Q: The target is PTS sugar transporter subunit IIB: MLKVVTVCGMGVGTSLIMKMTVEKALERIDVKANVEHWDMGTVESQSADLIVTTRDFEKNFKDREDVVFLDNPVDEESAEEKLRIYFEERE

The starting nanobody, numbered sequentially: QVQLQESGGGLVQAGGSLRLSCAASGTSRVILRYGWYRQAPGKERELVASIPLTRRTNYADSVKGRFTISRDNAKNTVYLQMNSLKPEDTAVYYCAVLLLGSRLPRGEYDYWGQGTQVTVSS

Backbone model:
């Protein structure tokens, strides 16, 4: 099972909405995953297959290829497109 | 170090079927994409089929409707079911993998198998 982790610094409510946004986006592109929301401390101490976060955290994840950045954590269509690009080969 | 083990090649009469398998070992990283490629004598290596995690498969036009790629993520294994085989399908078939988080361009692969011979006789 692919483990996807969301990281958001905007507060508990936004973190849960971002998790739901990512869950819906992954479902729409047919990627089976377990999605969890973590704080940065948990990210630093535990492992996931993919991290999805916002551009506010770009410096925390500099030079990593297992991270996807969302511009808007509640925009399901935008999240779908970014995750599709990440998971599919671009010819 | 990741190793790819192909199996299932061999000699088959035209119209027959073969199922190729390729098992990946030596990694705990998720495999983002598998590819099957083939190379006939005197020809360049060509894509036969590919399958990403989204399972939006891609096929060469010459094999569409006859070949089916699939993956078993629990076993880190990719399959190629080849039906209605033709002499033109004769080639060495290679599997390839791209690991999740790889720095390679998306059209490239991290690891390649040794290849398995498929020979289709008339």
């Amino acid at each position: 099972m692919l483990k996807v982790v969301t990281v958001c610094g905007m507060g508990v409510g936004t973190s849960l909405i971002m998790k739901m946004t990512v869950e819906k986006a992954l479902e729409r592109i047919d990627v089976k995953a377990n999605v969890e929301h973590w704080d940065m401390g948990t990210v630093e101490s535990q492992s996931a297959d993919l991290i999805v976060t916002t551009r506010d955290f770009e410096k925390n994840f500099k030079d990593r290829e297992d991270v996807v950045f969302l511009d808007n954590p509640v925009d399901e269509e935008s999240a779908e497109e970014k995750l599709r690009i990440y998971f599919e080969e671009r010819e | 170090q990741v190793q790819l083990q192909e199996s299932g090649g061999g000699l088959v009469q035209a119209g027959g079927s073969l199922r190729l398998s390729c098992a990946a070992s030596g990694t705990s990283r998720v495999i983002l994409r598998y590819g099957w490629y083939r190379q006939a004598p005197g020809k360049e290596r060509e894509l036969v089929a590919s399958i990403p995690l989204t399972r939006r498969t891609n096929y060469a036009d010459s094999v569409k409707g006859r070949f089916t790629i699939s993956r078993d993520n629990a076993k880190n294994t990719v399959y190629l079911q080849m039906n209605s085989l033709k002499p033109e399908d004769t080639a060495v078939y290679y599997c390839a993998v791209l690991l999740l988080g790889s720095r390679l361009p998306r059209g490239e692969y991290d690891y390649w198998g040794q290849g398995t011979q498929v020979t289709v006789s008339s």

A: All structures and outcomes here are computed, with no lab measurement behind them.

Q: The first round swaps V to I at position 30 in CDR1, where valine rests against target L2 and D49. Does that give the target a stronger partner?

A: No, a weaker one is predicted. The model cannot place the binder reliably, so the cause is unclear. V30 stays.

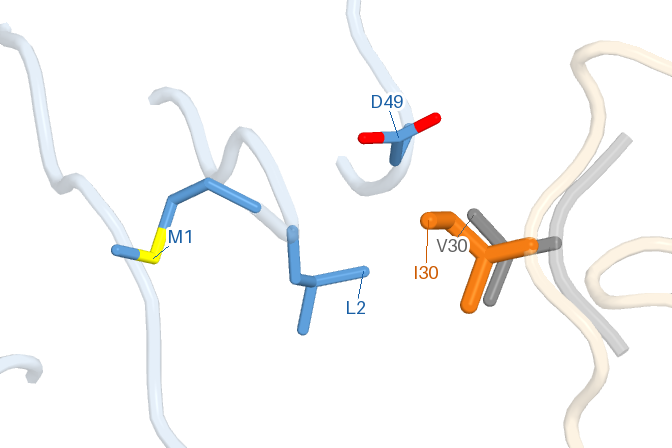
V to I at position 30 near target M1, L2 and D49, with the old side chain gray, the new one orange and target residues blue. Throughout, dashed lines are the polar contacts of just the one model drawn; a bond that most other predictions lack is treated as absent in the text.

Q: Rate V to M at position 30, beside the same two residues, as positive, negative or null for affinity.

A: Negative, most likely. The binding mode is again uncertain, though extra length and flexibility seem not to help. V30 stays.

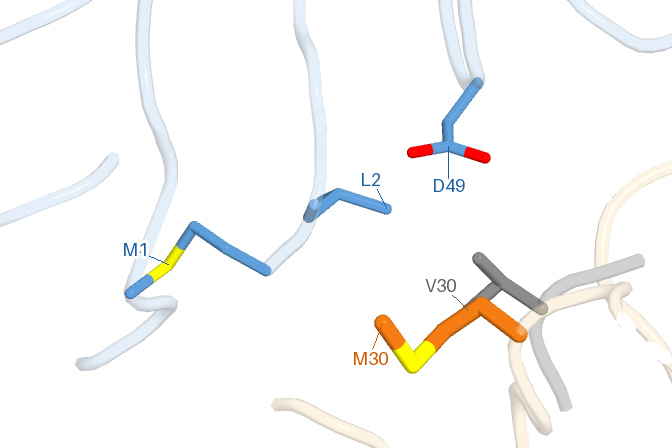
V to M at position 30, with target M1, L2 and D49.

Q: Should I expect V to F at position 30 to boost binding?

A: Yes, a boost is likely. F30 keeps both neighbors, and binder L53 gains contact with target V31. A flat ring may cover this patch better than aliphatic chains do. F30 enters the working design.

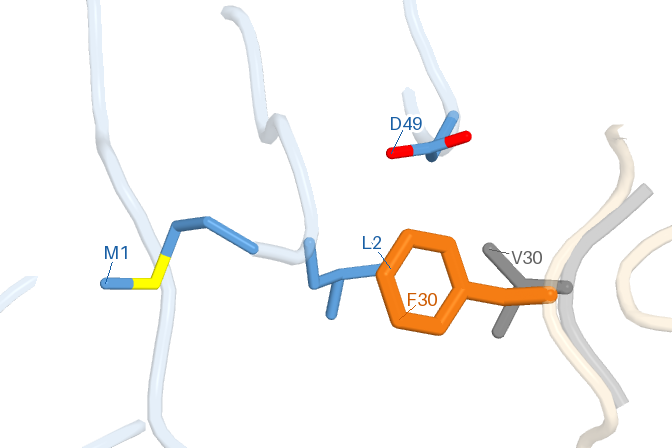
V to F at position 30, with target M1, L2 and D49.

Q: In CDR3, R103 hydrogen-bonds to target D63's backbone and forms a salt bridge with E65. Does R to M at position 103 hurt binding?

A: No, it's predicted to be essentially neutral. Methionine lies along target D63, R64 and E65, while binder L53 loses target V31. Nonpolar contact may offset the lost polar bonds. R103 stays.

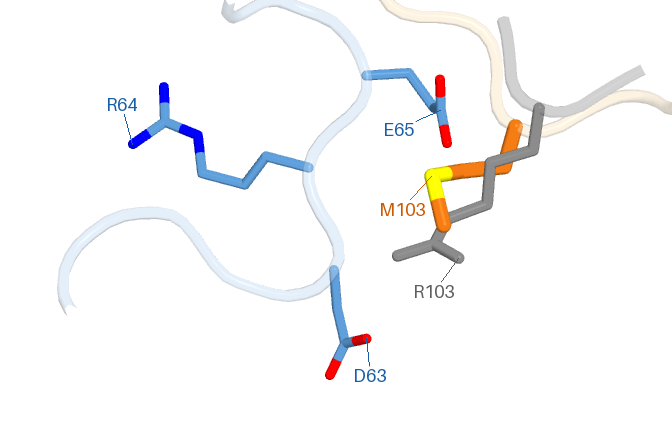
R to M at position 103, with target D63, R64 and E65.

Q: L32 in CDR1 leans on target F87. Would L to Q at position 32 make a stronger or weaker binder?

A: Weaker, by prediction. Glutamine hydrogen-bonds to F87's backbone and binder L100 reaches F87, but binder L53 and R103 lose close contact with target V31 and D63, respectively. The new bond apparently doesn't repay the changed fit. L32 stays.

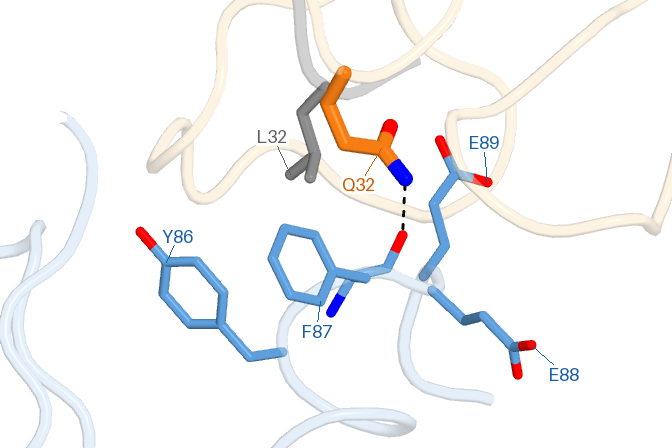
L to Q at position 32, with target Y86, F87, E88 and E89.

Q: L100 in CDR3 sits against target Y86. Does L to F at position 100 yield a stronger partner?

A: No, a much weaker one is predicted, with no dependable placement. The ring may not fit leucine's space. L100 stays.

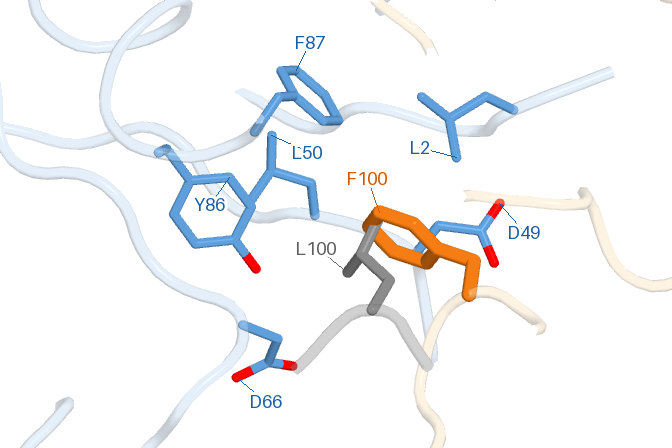
L to F at position 100, with target D49, Y86, F87 and neighbors.

Q: This round pairs L to N at position 32 with P to V at position 52 in CDR2. The old residues touch target F87 and E88, respectively. How do you rate the pair?

A: Positive for affinity, most likely. N32 touches F87 and hydrogen-bonds to its backbone, while V52 only grazes F87 and E88. Binder L100 gains F87, though binder R103 loses target D63 and nears the like-charged R90. A closer fit around F87 may help, but neither swap can be credited alone. Both carry forward.

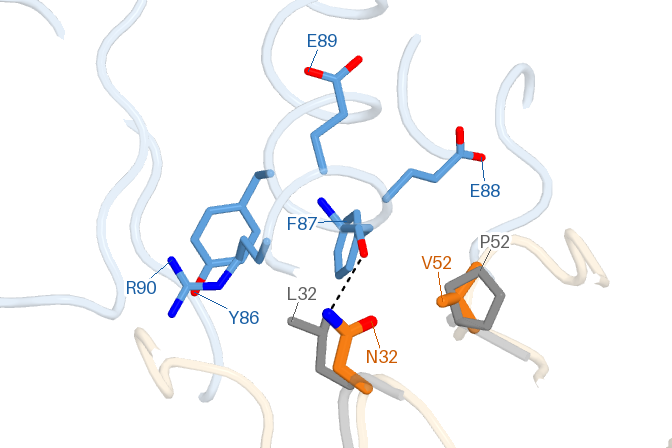
L to N at position 32 and P to V at position 52, with target Y86 through R90.

Q: L100 now touches target D49, Y86 and F87. Should I expect a boost from L to P at position 100?

A: No, expect a steep decline. No trustworthy complex emerges; proline may distort the loop and lack leucine's reach. L100 stays.

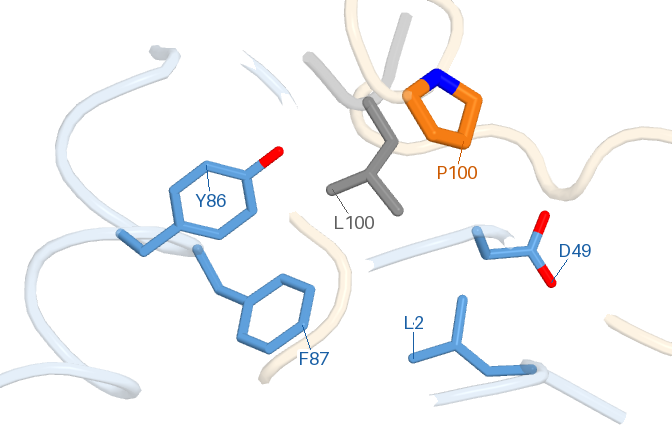
L to P at position 100, with target L2, D49, Y86 and F87.

Q: G107 in CDR3 just brushes target E91. Before I order G to F at position 107, does it hurt binding?

A: No, the predicted effect is essentially neutral. The ring meets E91, but a charged residue at the chain's end probably offers little hydrophobic reward. G107 stays.

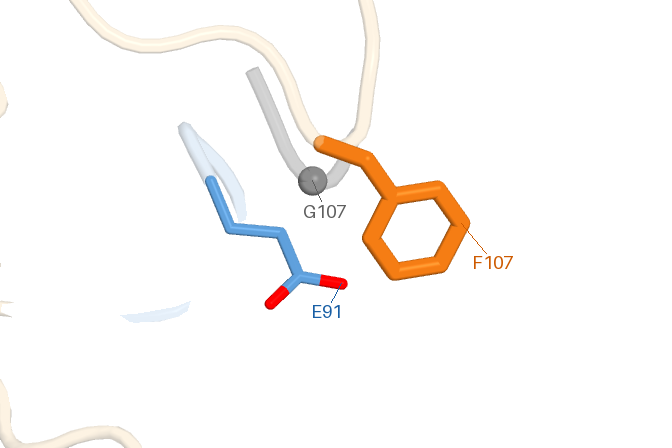
G to F at position 107, with target E91.

Q: R33 in CDR1 lies against target E91. With R to D at position 33, is the binder stronger or weaker?

A: Much weaker, as modelled. The binder shifts, D33 only skims target F87, and binder R106 loses E91. The target's acidic tail probably repels aspartate. R33 stays.

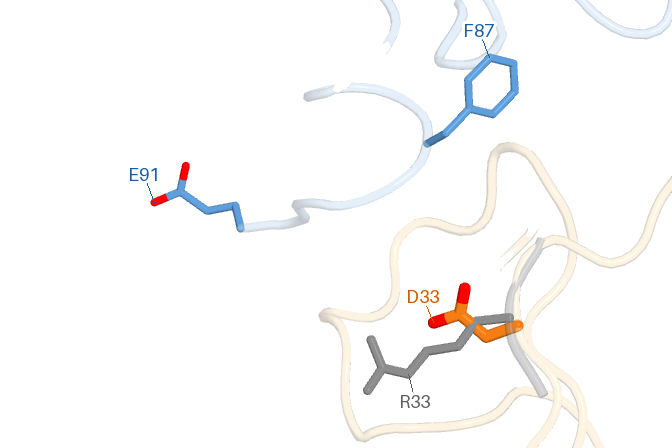
R to D at position 33, with target F87 and E91.

Q: R55 in CDR2 hardly reaches target D30. Could you check whether R to N at position 55 gives a stronger partner?

A: Yes, a stronger one is predicted. N55 hydrogen-bonds to D30, suggesting that a short donor is better placed than a long, charged one. N55 joins the working design.

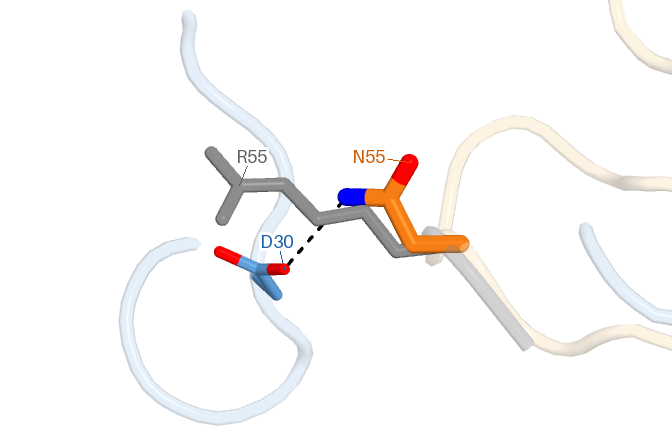
R to N at position 55, with target D30.

Q: N32 hydrogen-bonds to target F87's backbone. Rate N to Q at position 32 for affinity.

A: Strongly negative, most likely. Glutamine keeps the bond and rests on F87, and binder V52 gains target E88, but binder R33 loses a salt bridge with target E91. The longer amide may nudge its neighbors out of place. N32 stays.

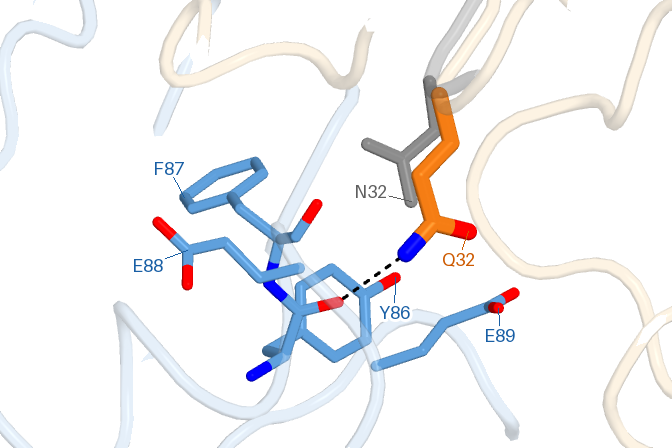
N to Q at position 32, with target Y86, F87, E88 and E89.

Q: N55 bonds to target D30. Should I expect N to D at position 55 to boost binding?

A: No, expect a decline. Aspartate holds no lasting contact, presumably because it cannot donate that hydrogen bond and shares D30's charge. N55 stays.

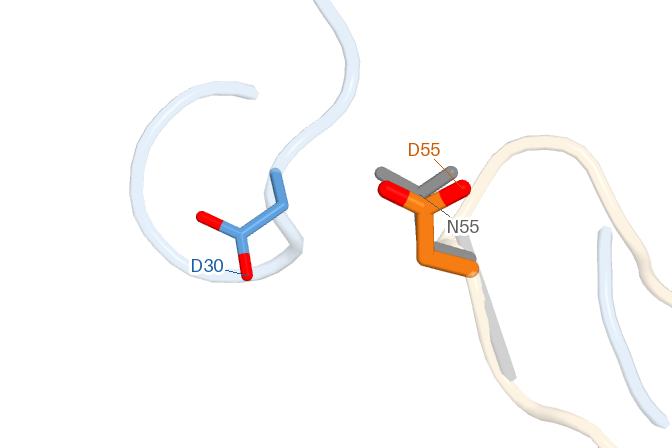
N to D at position 55, with target D30.

Q: Does L to K at position 100, where leucine meets target D49, Y86 and F87, hurt binding?

A: Yes, predicted binding suffers badly, and the docking becomes uncertain. Despite nearby D49, burying a charge beside two aromatic rings is probably costly. L100 stays.

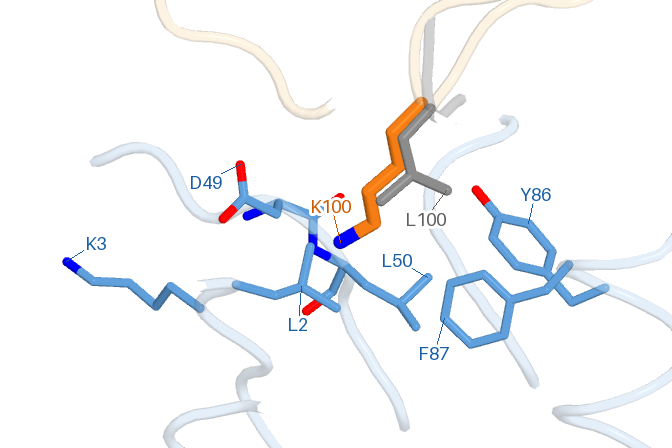
L to K at position 100, overlaid on the earlier design's pose, with target D49, Y86, F87 and neighbors.

Q: L98 in CDR3 has no consistent target contact. Would L to R at position 98 make the binder stronger or weaker?

A: Stronger, by prediction. R98 forms a salt bridge with target E89. Binder R33 trades its bridge to target E91 for contact with E89, and binder V52 meets target E88. Added positive charge plausibly suits this acidic stretch. R98 is kept.

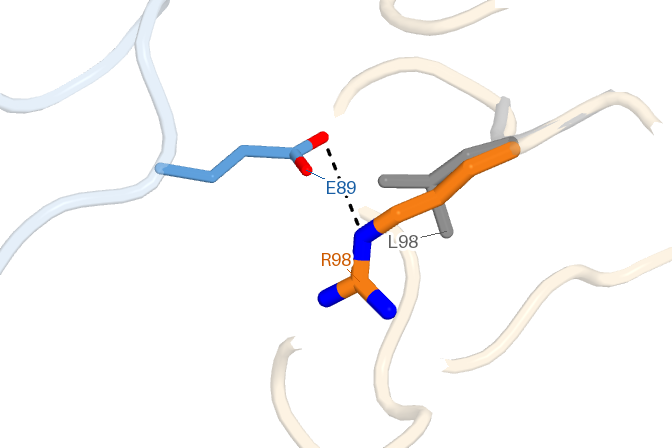
L to R at position 98, with target E89.

Q: T54 in CDR2 nestles among target I29, V31, F87 and E88, hydrogen-bonding to E88. Does Y in place of T at position 54 give a stronger partner?

A: No, a far weaker one is predicted, without a credible binding mode. Tyrosine is probably too bulky for this niche. T54 stays.

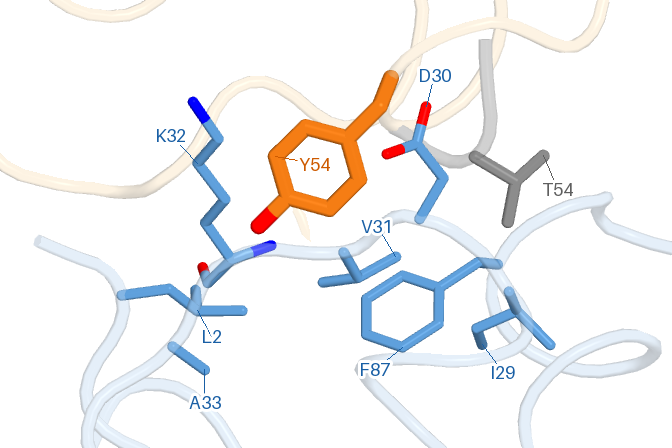
T to Y at position 54, overlaid on the earlier design's pose, with target I29, V31, F87 and neighbors.

Q: Which design is best overall?

A: The one carrying F30, N32, V52, N55 and R98, with a confidently modelled interface and far better predicted binding than the start: QVQLQESGGGLVQAGGSLRLSCAASGTSRFINRYGWYRQAPGKERELVASIVLTNRTNYADSVKGRFTISRDNAKNTVYLQMNSLKPEDTAVYYCAVRLLGSRLPRGEYDYWGQGTQVTVSS

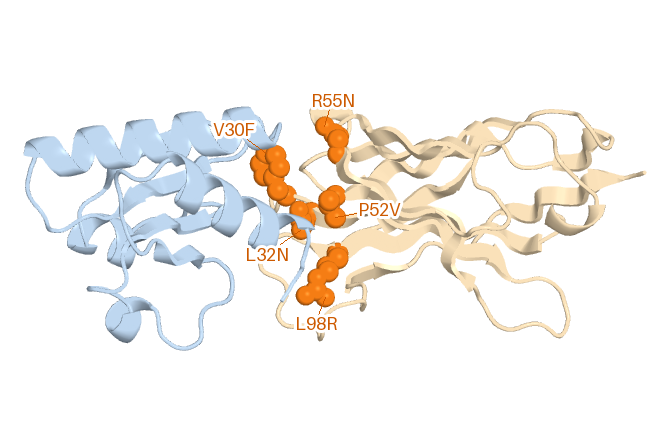
The final complex, with the target pale blue, the binder pale orange and side chains that differ from the start as orange spheres.

Q: What does this target want from a binder?

A: The predictions favor a close fit around target Y86 and F87, supplied by binder L100, L53 and a small T54, plus an aromatic F30 against target M1, L2 and D49. Short amides suit binder positions 32 and 55, bonding to target F87's backbone and D30, though N32's gain over leucine appears only together with V52.

They also favor positive charge facing the acidic tail: binder R56 pairs with target E88, R33 and R98 with E89, and R106 with E91. Binder positions 103 and 107 each tolerate a hydrophobic swap without gain.

They disfavor aspartate at binder positions 33 and 55, glutamine at 32, isoleucine or methionine at 30, tyrosine at 54, and phenylalanine, proline or lysine at 100.